# A minibinder on 6-carboxy-5,6,7,8-tetrahydropterin synthase

The surface this binder covered was a patch of strands bordered by loops, with nonpolar side chains near the middle and charged ones around the rim. It belongs to 6-carboxy-5,6,7,8-tetrahydropterin synthase from Spirochaetota. Every structure here was modelled, and every effect on binding was a computer's judgement of that model, with nothing measured.

The target sequence: MHSLMVKKDFIASHYLIGGDWGNESRPHAHRYVLELVLGGRTLNRHNYLVDIVEVEEVLTSLALRFKDKLLNELPEFEGQNPSIELFSRILCSAISERIAEVRISSLSVTLWENDSAWARYDISRE

The starting binder, 85 residues long: GVMEEVIKVIKEMFSDFIVEVKQEKKYAFIYIRKEDSEDFIYIFLAKNGDELPYQPFHNKKPPVYLDNVEDFFKTLKKYKKKLEQ

This is the structural model for those sequences.
Amino acid sequence: MHSLMVKKDFIASHYLIGGDWGNESRPHAHRYVLELVLGGRTLNRHNYLVDIVEVEEVLTSLALRFKDKLLNELPEFEGQNPSIELFSRILCSAISERIAEVRISSLSVTLWENDSAWARYDISRE
Amino acid sequence: GVMEEVIKVIKEMFSDFIVEVKQEKKYAFIYIRKEDSEDFIYIFLAKNGDELPYQPFHNKKPPVYLDNVEDFFKTLKKYKKKLEQ
């Protein structure tokens, strides 16, 4: 099994709803670090799993979508708390839709909201 | 309003820094950095007319949650010193 990791960071803001969250109920910023791991069983004739430039372009596009936004106002999060559990799933799903390389049999997104806390979502393509 | 007054004070405090302000209808964000440095301060301001900035952010420190303008500017002064290093 071959693995490739690419990461991207961006700053976005959110607040929590539906409870007494104290300071988390006020808009606040996080520096999110997105770590994408792509897995596959074989390499192409040039010994690549995937075109890393294409992967970096997908991550850049997603970072631009979410950077400098109040996440709660984005349709991906409408009516929901923008937790890193939900955000990692949204990111992993969007990446999976954009990376068509058939050699990729698994995707894993780890999303950090600070230096100590992360959430992870995995997709298997079989 | 209060948001514009806070932005003005921040620009004065960081007059020898690169200060980028992007103002939207409901909020503003501010990036503060020195030329040729990867370190920065990020500030998110929500528009409400009577509330203070929720947190200043330094890219190498954990987030803080502040309740008043005095503590906000004290924290910014501390972060300013960090950028000057």

The binder laid its own sheet across this patch. Its Y42 and F44 covered the target's I11, S13, P27 and A29, while its Q55 hydrogen-bonded to the backbone of target A29. Toward the edges, binder Y27, F29 and Y31 met target L70 and D68, and binder F57 met target R31. All substitutions were in the binder, and each variant was built on and compared with the running best, initially this design.

## The central strands and their flanks

The first variant, K26→I + F44→N, was a predicted loss. Binder K26 had formed a salt bridge with target E73, and F44 had rested against target S13 and P27. Isoleucine has no charge and asparagine offers little nonpolar surface, so either change could explain why the binder could no longer be placed reliably.

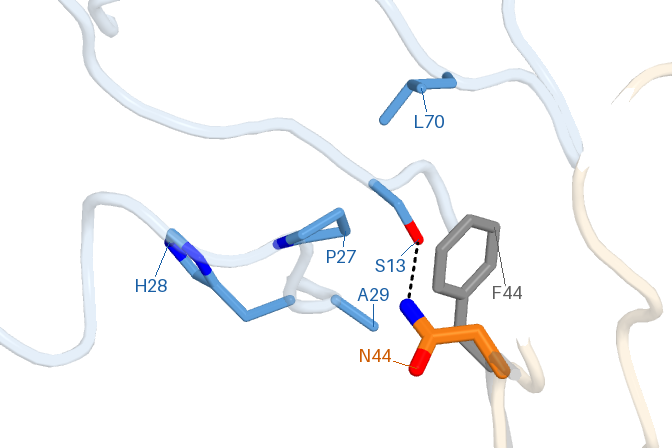
F44→N beside target S13, P27, H28, A29 and L70, with the old side chain in gray, the new one in orange and the target's residues in blue. Here and below, any dashes link polar atoms that lie close in one sampled model; the text goes by what most predictions agree on, which may be fewer bonds.

K22→E + Q55→Y was predicted to be deleterious. Again the binding position became uncertain. Binder K22 had grazed target D68, where a glutamate might be repelled. Q55 had leaned on target H28 and bonded to the A29 backbone, a link that a bulky tyrosine would probably struggle to reproduce.

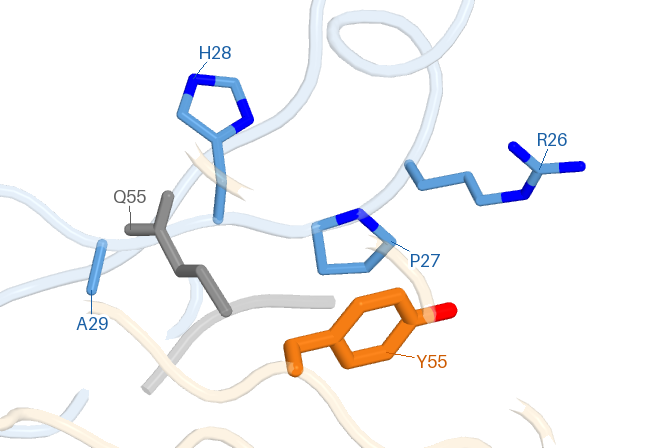
Q55→Y with target R26, P27, H28 and A29.

K22→R + Y42→F came out neutral in the prediction, so the starting design stayed. Binder R22 made a salt bridge with target D68 but approached the positive K67. F42 kept the tyrosine's contacts with target I11 and A29, suggesting that the ring sufficed there. Elsewhere, the binder's K26 and Y65 lost their polar links to target E73 and E24, perhaps offsetting the new bridge.

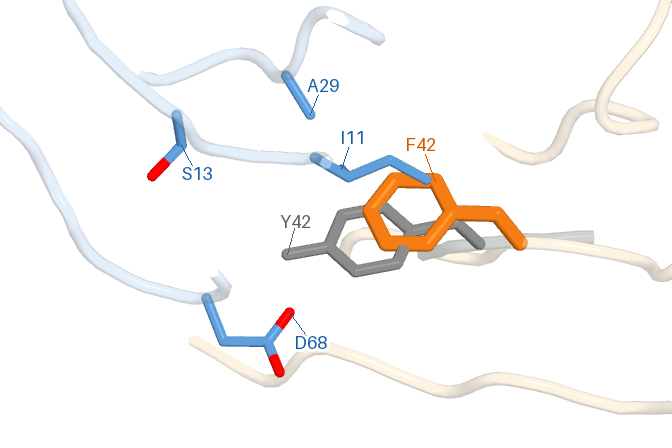
Y42→F among target I11, S13, A29 and D68.

A predicted loss followed from F29→R + Q55→N. Binder F29 had lain against target D68, and although arginine could in principle pair with that acid, no dependable arrangement emerged. Asparagine keeps glutamine's amide but is one carbon shorter, and may have fallen short of the target's A29 backbone.

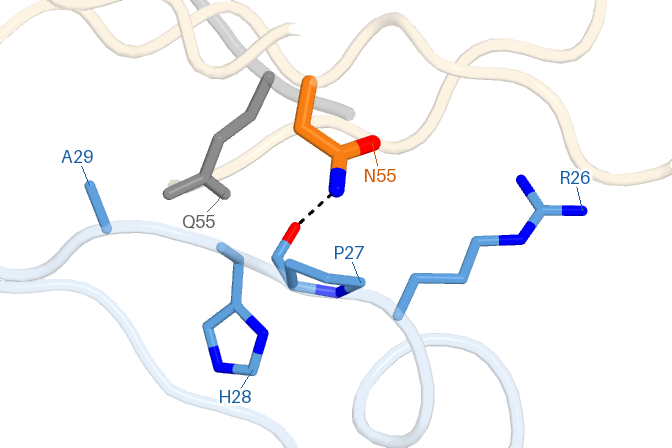
Q55→N near target R26, P27, H28 and A29.

## The rim at target R26, R31 and D115

P53→E + P62→E produced a large predicted gain and became the running best. Neither proline had held a steady contact. Binder E53 now formed a salt bridge with target R26, while E62 settled against target N114 and D115, hydrogen-bonding to the D115 backbone despite the nearby like charge.

The whole binder also shifted. Its K22 gained a hydrogen bond to the backbone of target D68, and its Y27 one to target E73. Its K26 let go of E73, F40 left target I11, and Y42 left target A29. New anchors on the rim plausibly helped, though the two substitutions could not be credited separately.

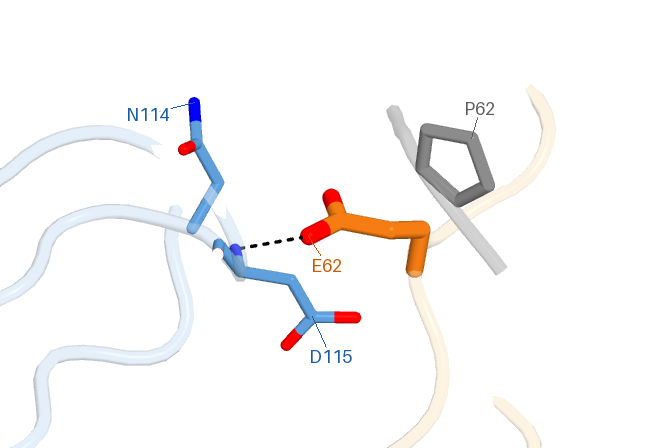
P62→E next to target N114 and D115.

K60→N + E62→H was predicted to be deleterious. Binder N60 still touched target R31, without lysine's like charge. H62 kept the bond to the backbone of target D115 and added another hydrogen bond to that residue. On paper both looked helpful, so the contacts did not explain the result.

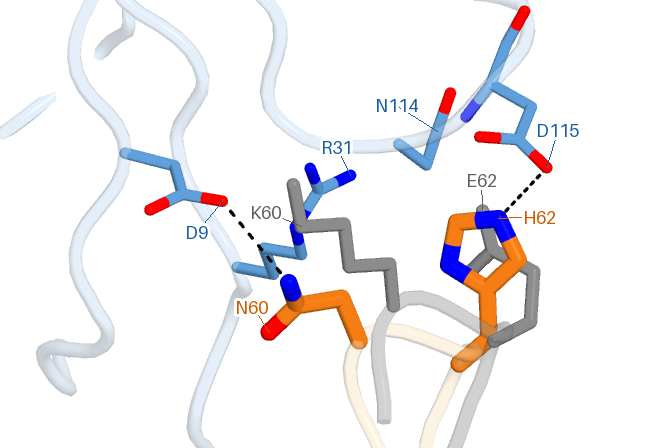
E62→H and K60→N with target D9, R31, N114 and D115.

## The patch from target S13 to R31

For F44→V + K60→L, the prediction was a loss. Binder F44 had by now spanned target S13, P27, H28 and A29, a surface that the smaller valine only skimmed. L60 found contacts with target I11, H30 and R31, but the binder moved, and its Q55 traded the backbone of target A29 for that of P27. Binder E62 also lost its backbone bond to target D115. The added nonpolar contact apparently did not compensate.

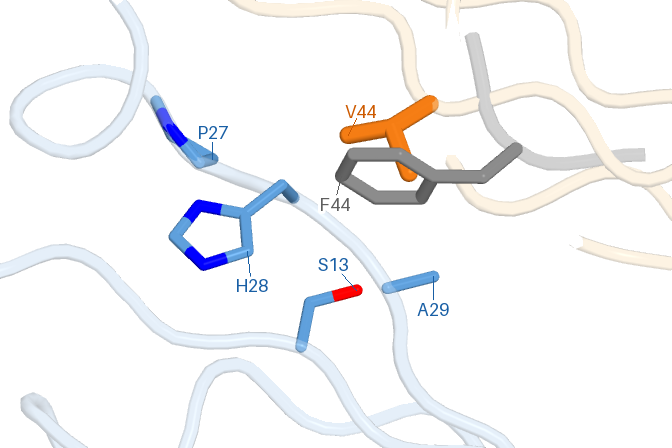
F44→V over target S13, P27, H28 and A29.

K22→E + K60→L gave a large predicted loss. Binder K22 had bonded to the backbone of target D68, and K60 had lain along target R31. With both replaced, the binder had no well-defined position. An acid facing D68 was again a suspect, but leucine at 60 had also appeared in a losing variant.

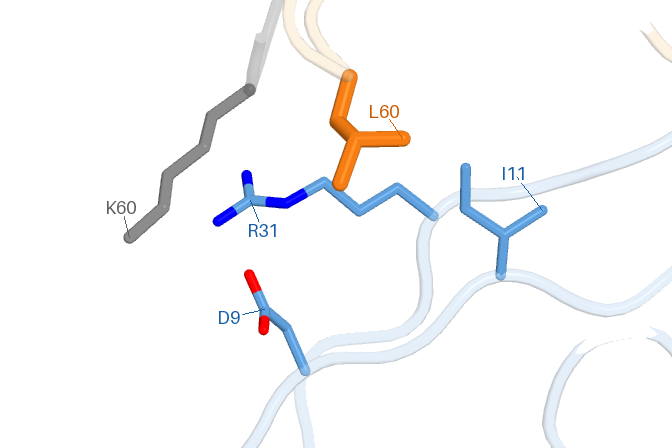
K60→L near target D9, I11 and R31.

F57→L + E62→K was predicted to be strongly deleterious. Binder F57 had covered target I11 and A29, and leucine offers a smaller face. Lysine at 62 might have seemed a match for target D115, but it lacks the carboxylate that could accept a backbone hydrogen bond. The complex was too uncertain to show which mattered.

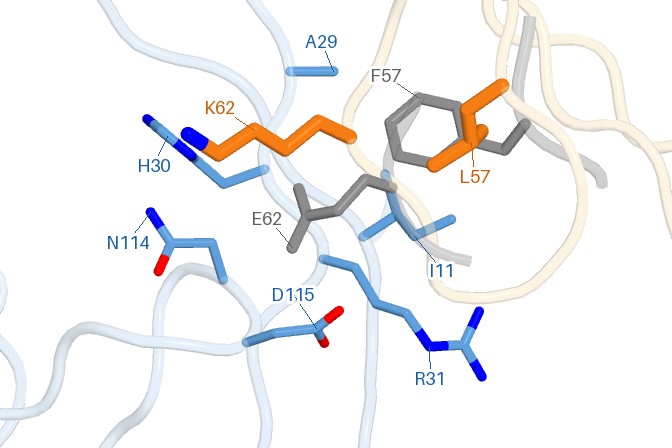
E62→K and F57→L with target I11, A29, H30, R31, N114 and D115.

Another large predicted loss came with K22→R + F44→L. The model could not settle on a placement. Arginine at 22 had been tolerated in an earlier pair, before the binder shifted, so suspicion fell more on leucine, which lacks the broad ring that had lain over target S13 and P27 through A29.

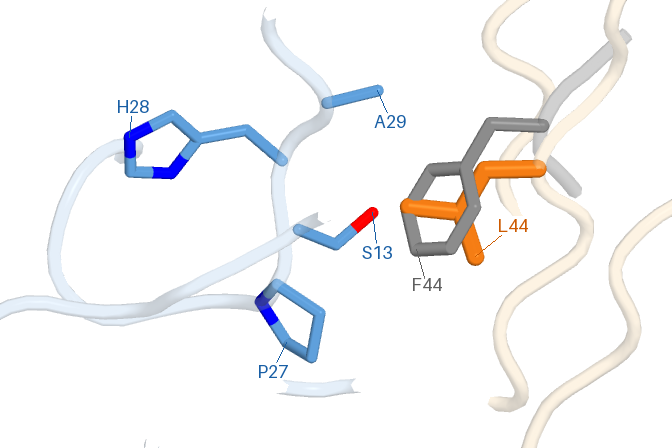
F44→L facing target S13, P27, H28 and A29.

K25→E + F40→Y was predicted to be beneficial and became the running best. Binder position 25 made no lasting contact before or after. Y40 brushed target R31, where phenylalanine had not engaged, and binder F57 gained contact with target H30. A subtle reseating may have helped, but these small changes gave only a partial explanation.

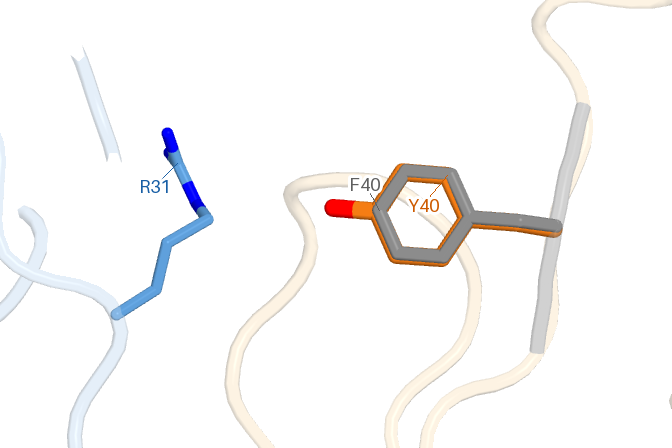
F40→Y beside target R31.

With Y40→D + F44→H + Q55→L came a large predicted loss. Binder D40 no longer reached target R31. H44 kept phenylalanine's neighbours with a more polar ring, while L55, lacking an amide, lost the backbone bond and only grazed target A29. Binder F57 slipped from target H30 and E62 from D115. A new salt bridge between binder K60 and target D9 was evidently not enough.

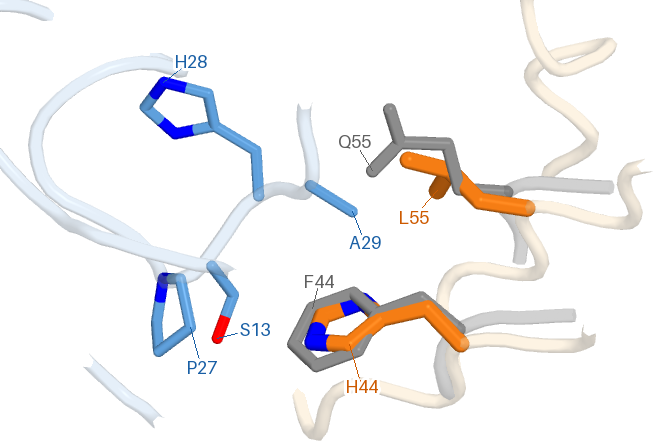
F44→H and Q55→L against target S13, P27, H28 and A29.

F44→N + N48→D + Q55→V was predicted to be highly deleterious. Binder N48 had lightly touched target R26, which an aspartate might attract. But the variant also removed the ring at 44 and the amide that bonded to target A29, probably too much of the central grip, and no trustworthy complex remained.

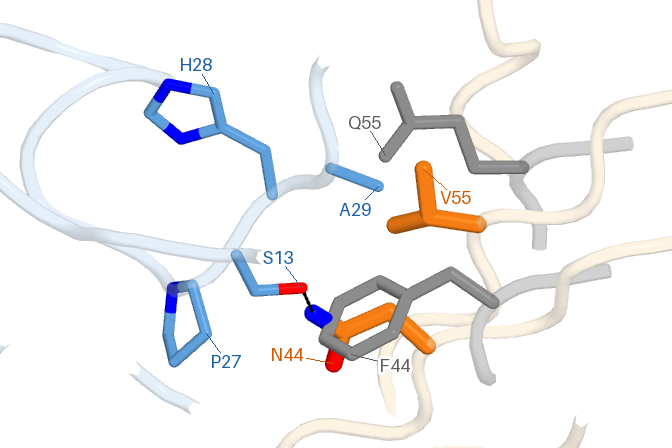
F44→N and Q55→V with target S13, P27, H28 and A29.

## The target's loops and the binder's periphery

Y40→F + N48→R + E53→S led to a large predicted loss. Binder S53 gave up the salt bridge to target R26, and R48 put a positive charge against that same arginine. F40 brushed target I11 instead of R31, while binder F57 and E62 lost contact with target H30 and D115. Turning attraction into repulsion at R26 was the likeliest cause.

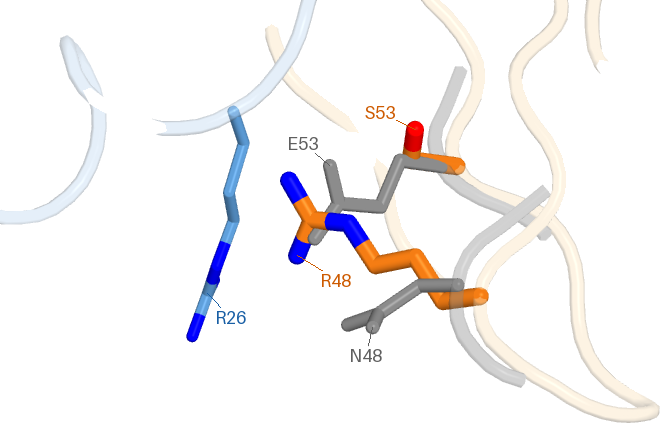
N48→R and E53→S around target R26.

I10→V + D16→S + K22→V brought a predicted gain and was carried forward. Binder positions 10 and 16 made no steady target contact. V22 rested against target D68, giving up lysine's backbone bond but also its like charge near target K69. Binder F29 gained target I11 and A12, and Q55 gained H28. A small neutral side chain may suit this mixed-charge loop, though it was never tested alone.

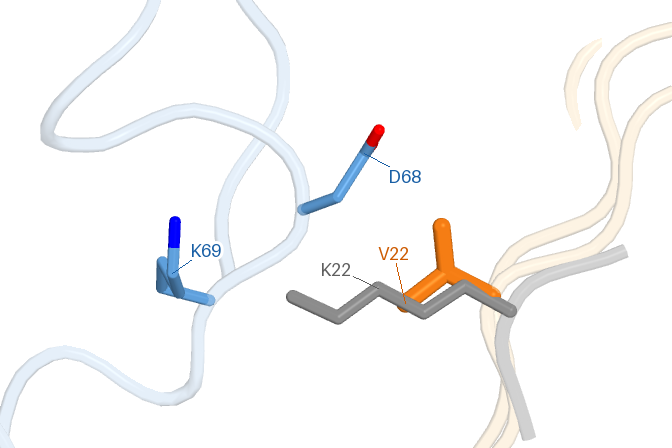
K22→V beside target D68 and K69.

K26→F + S37→A was predicted to be beneficial, and it too became the running best. Neither binder loop position held onto the target before or after, since K26 had lost its salt bridge in the earlier shift. The contacts offered no reason for the gain, which may have come from the binder's own loop shapes.

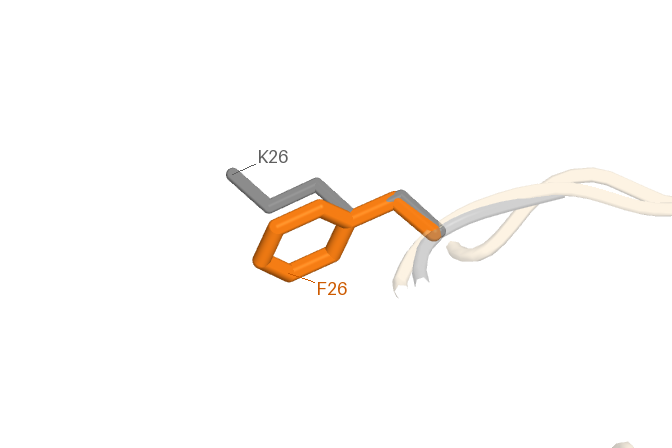
K26→F, with no target residue close enough to be drawn.

The prediction for K8→E + A46→L was a large loss. Binder position 8, in a helix, stayed clear of the target. L46 pressed on target P27, which alanine had only just reached, but binder F29, Q55 and E62 lost packing against target S13, A29 and D115, respectively. The larger side chain may have propped the surfaces apart.

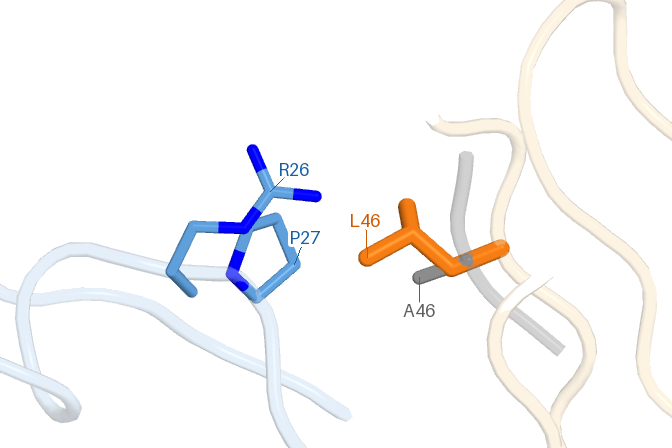
A46→L near target R26 and P27.

N48→D + N59→Y + K60→R was predicted to be strongly deleterious. Binder D48 formed a salt bridge with target R26, R60 formed one with target D9, and Y59 stayed out of contact. However, position 60 lost its backbone hydrogen bond with target R31, and binder Y42, Q55 and E62 lost packing against target D68, A29 and D115. The new charge pairs seemingly came at the expense of the overall fit.

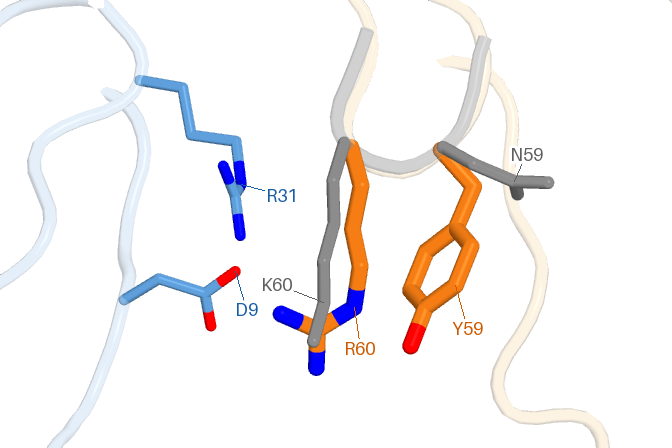
K60→R and N59→Y with target D9 and R31.

## What this surface wants

The best design overall carried I10→V + D16→S + K22→V + K25→E + K26→F + S37→A + F40→Y + P53→E + P62→E. It showed a large predicted gain over the start, and its interface was modelled with confidence.

Its sequence: GVMEEVIKVVKEMFSSFIVEVVQEEFYAFIYIRKEDAEDYIYIFLAKNGDELEYQPFHNKKEPVYLDNVEDFFKTLKKYKKKLEQ

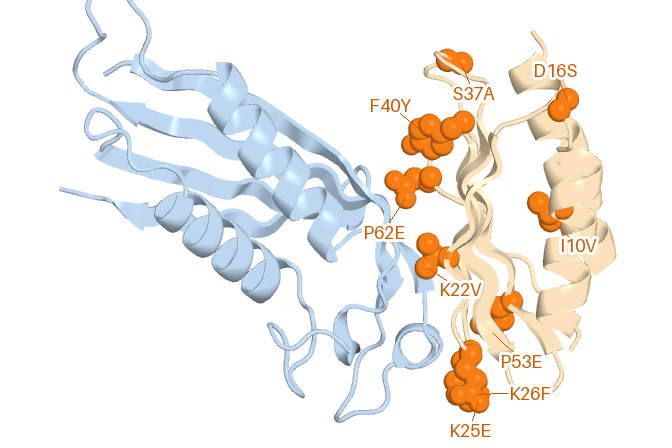
The final complex, with the target in pale blue, the binder in pale orange and the side chains that differ from the start as orange spheres.

The predictions favored an aromatic centre. Binder F44 covered target S13 and P27 through A29, F57 covered I11, A29 and H30, and F29 and Y42 bridged I11 and D68. Among them, binder Q55 supplied an amide for the target's A29 backbone. Every variant that replaced F44 or Q55 was a predicted loss, although each carried other substitutions too.

At the rim, the predictions favored a glutamate at binder 53 facing target R26, a glutamate at 62 reaching the D115 backbone, and lysine at 60 along R31. On the other flank, they favored a small neutral residue at binder 22 beside target D68, and retained Y27 against target L70 and E73.

The predictions argued against smaller or more polar side chains at binder 44, loss of the glutamine at 55, extra bulk at 46, an acid at 22 and a positive charge facing target R26. Above all, they favored preserving the central packing and backbone hydrogen bonds, since extra salt bridges did not rescue variants that disturbed them.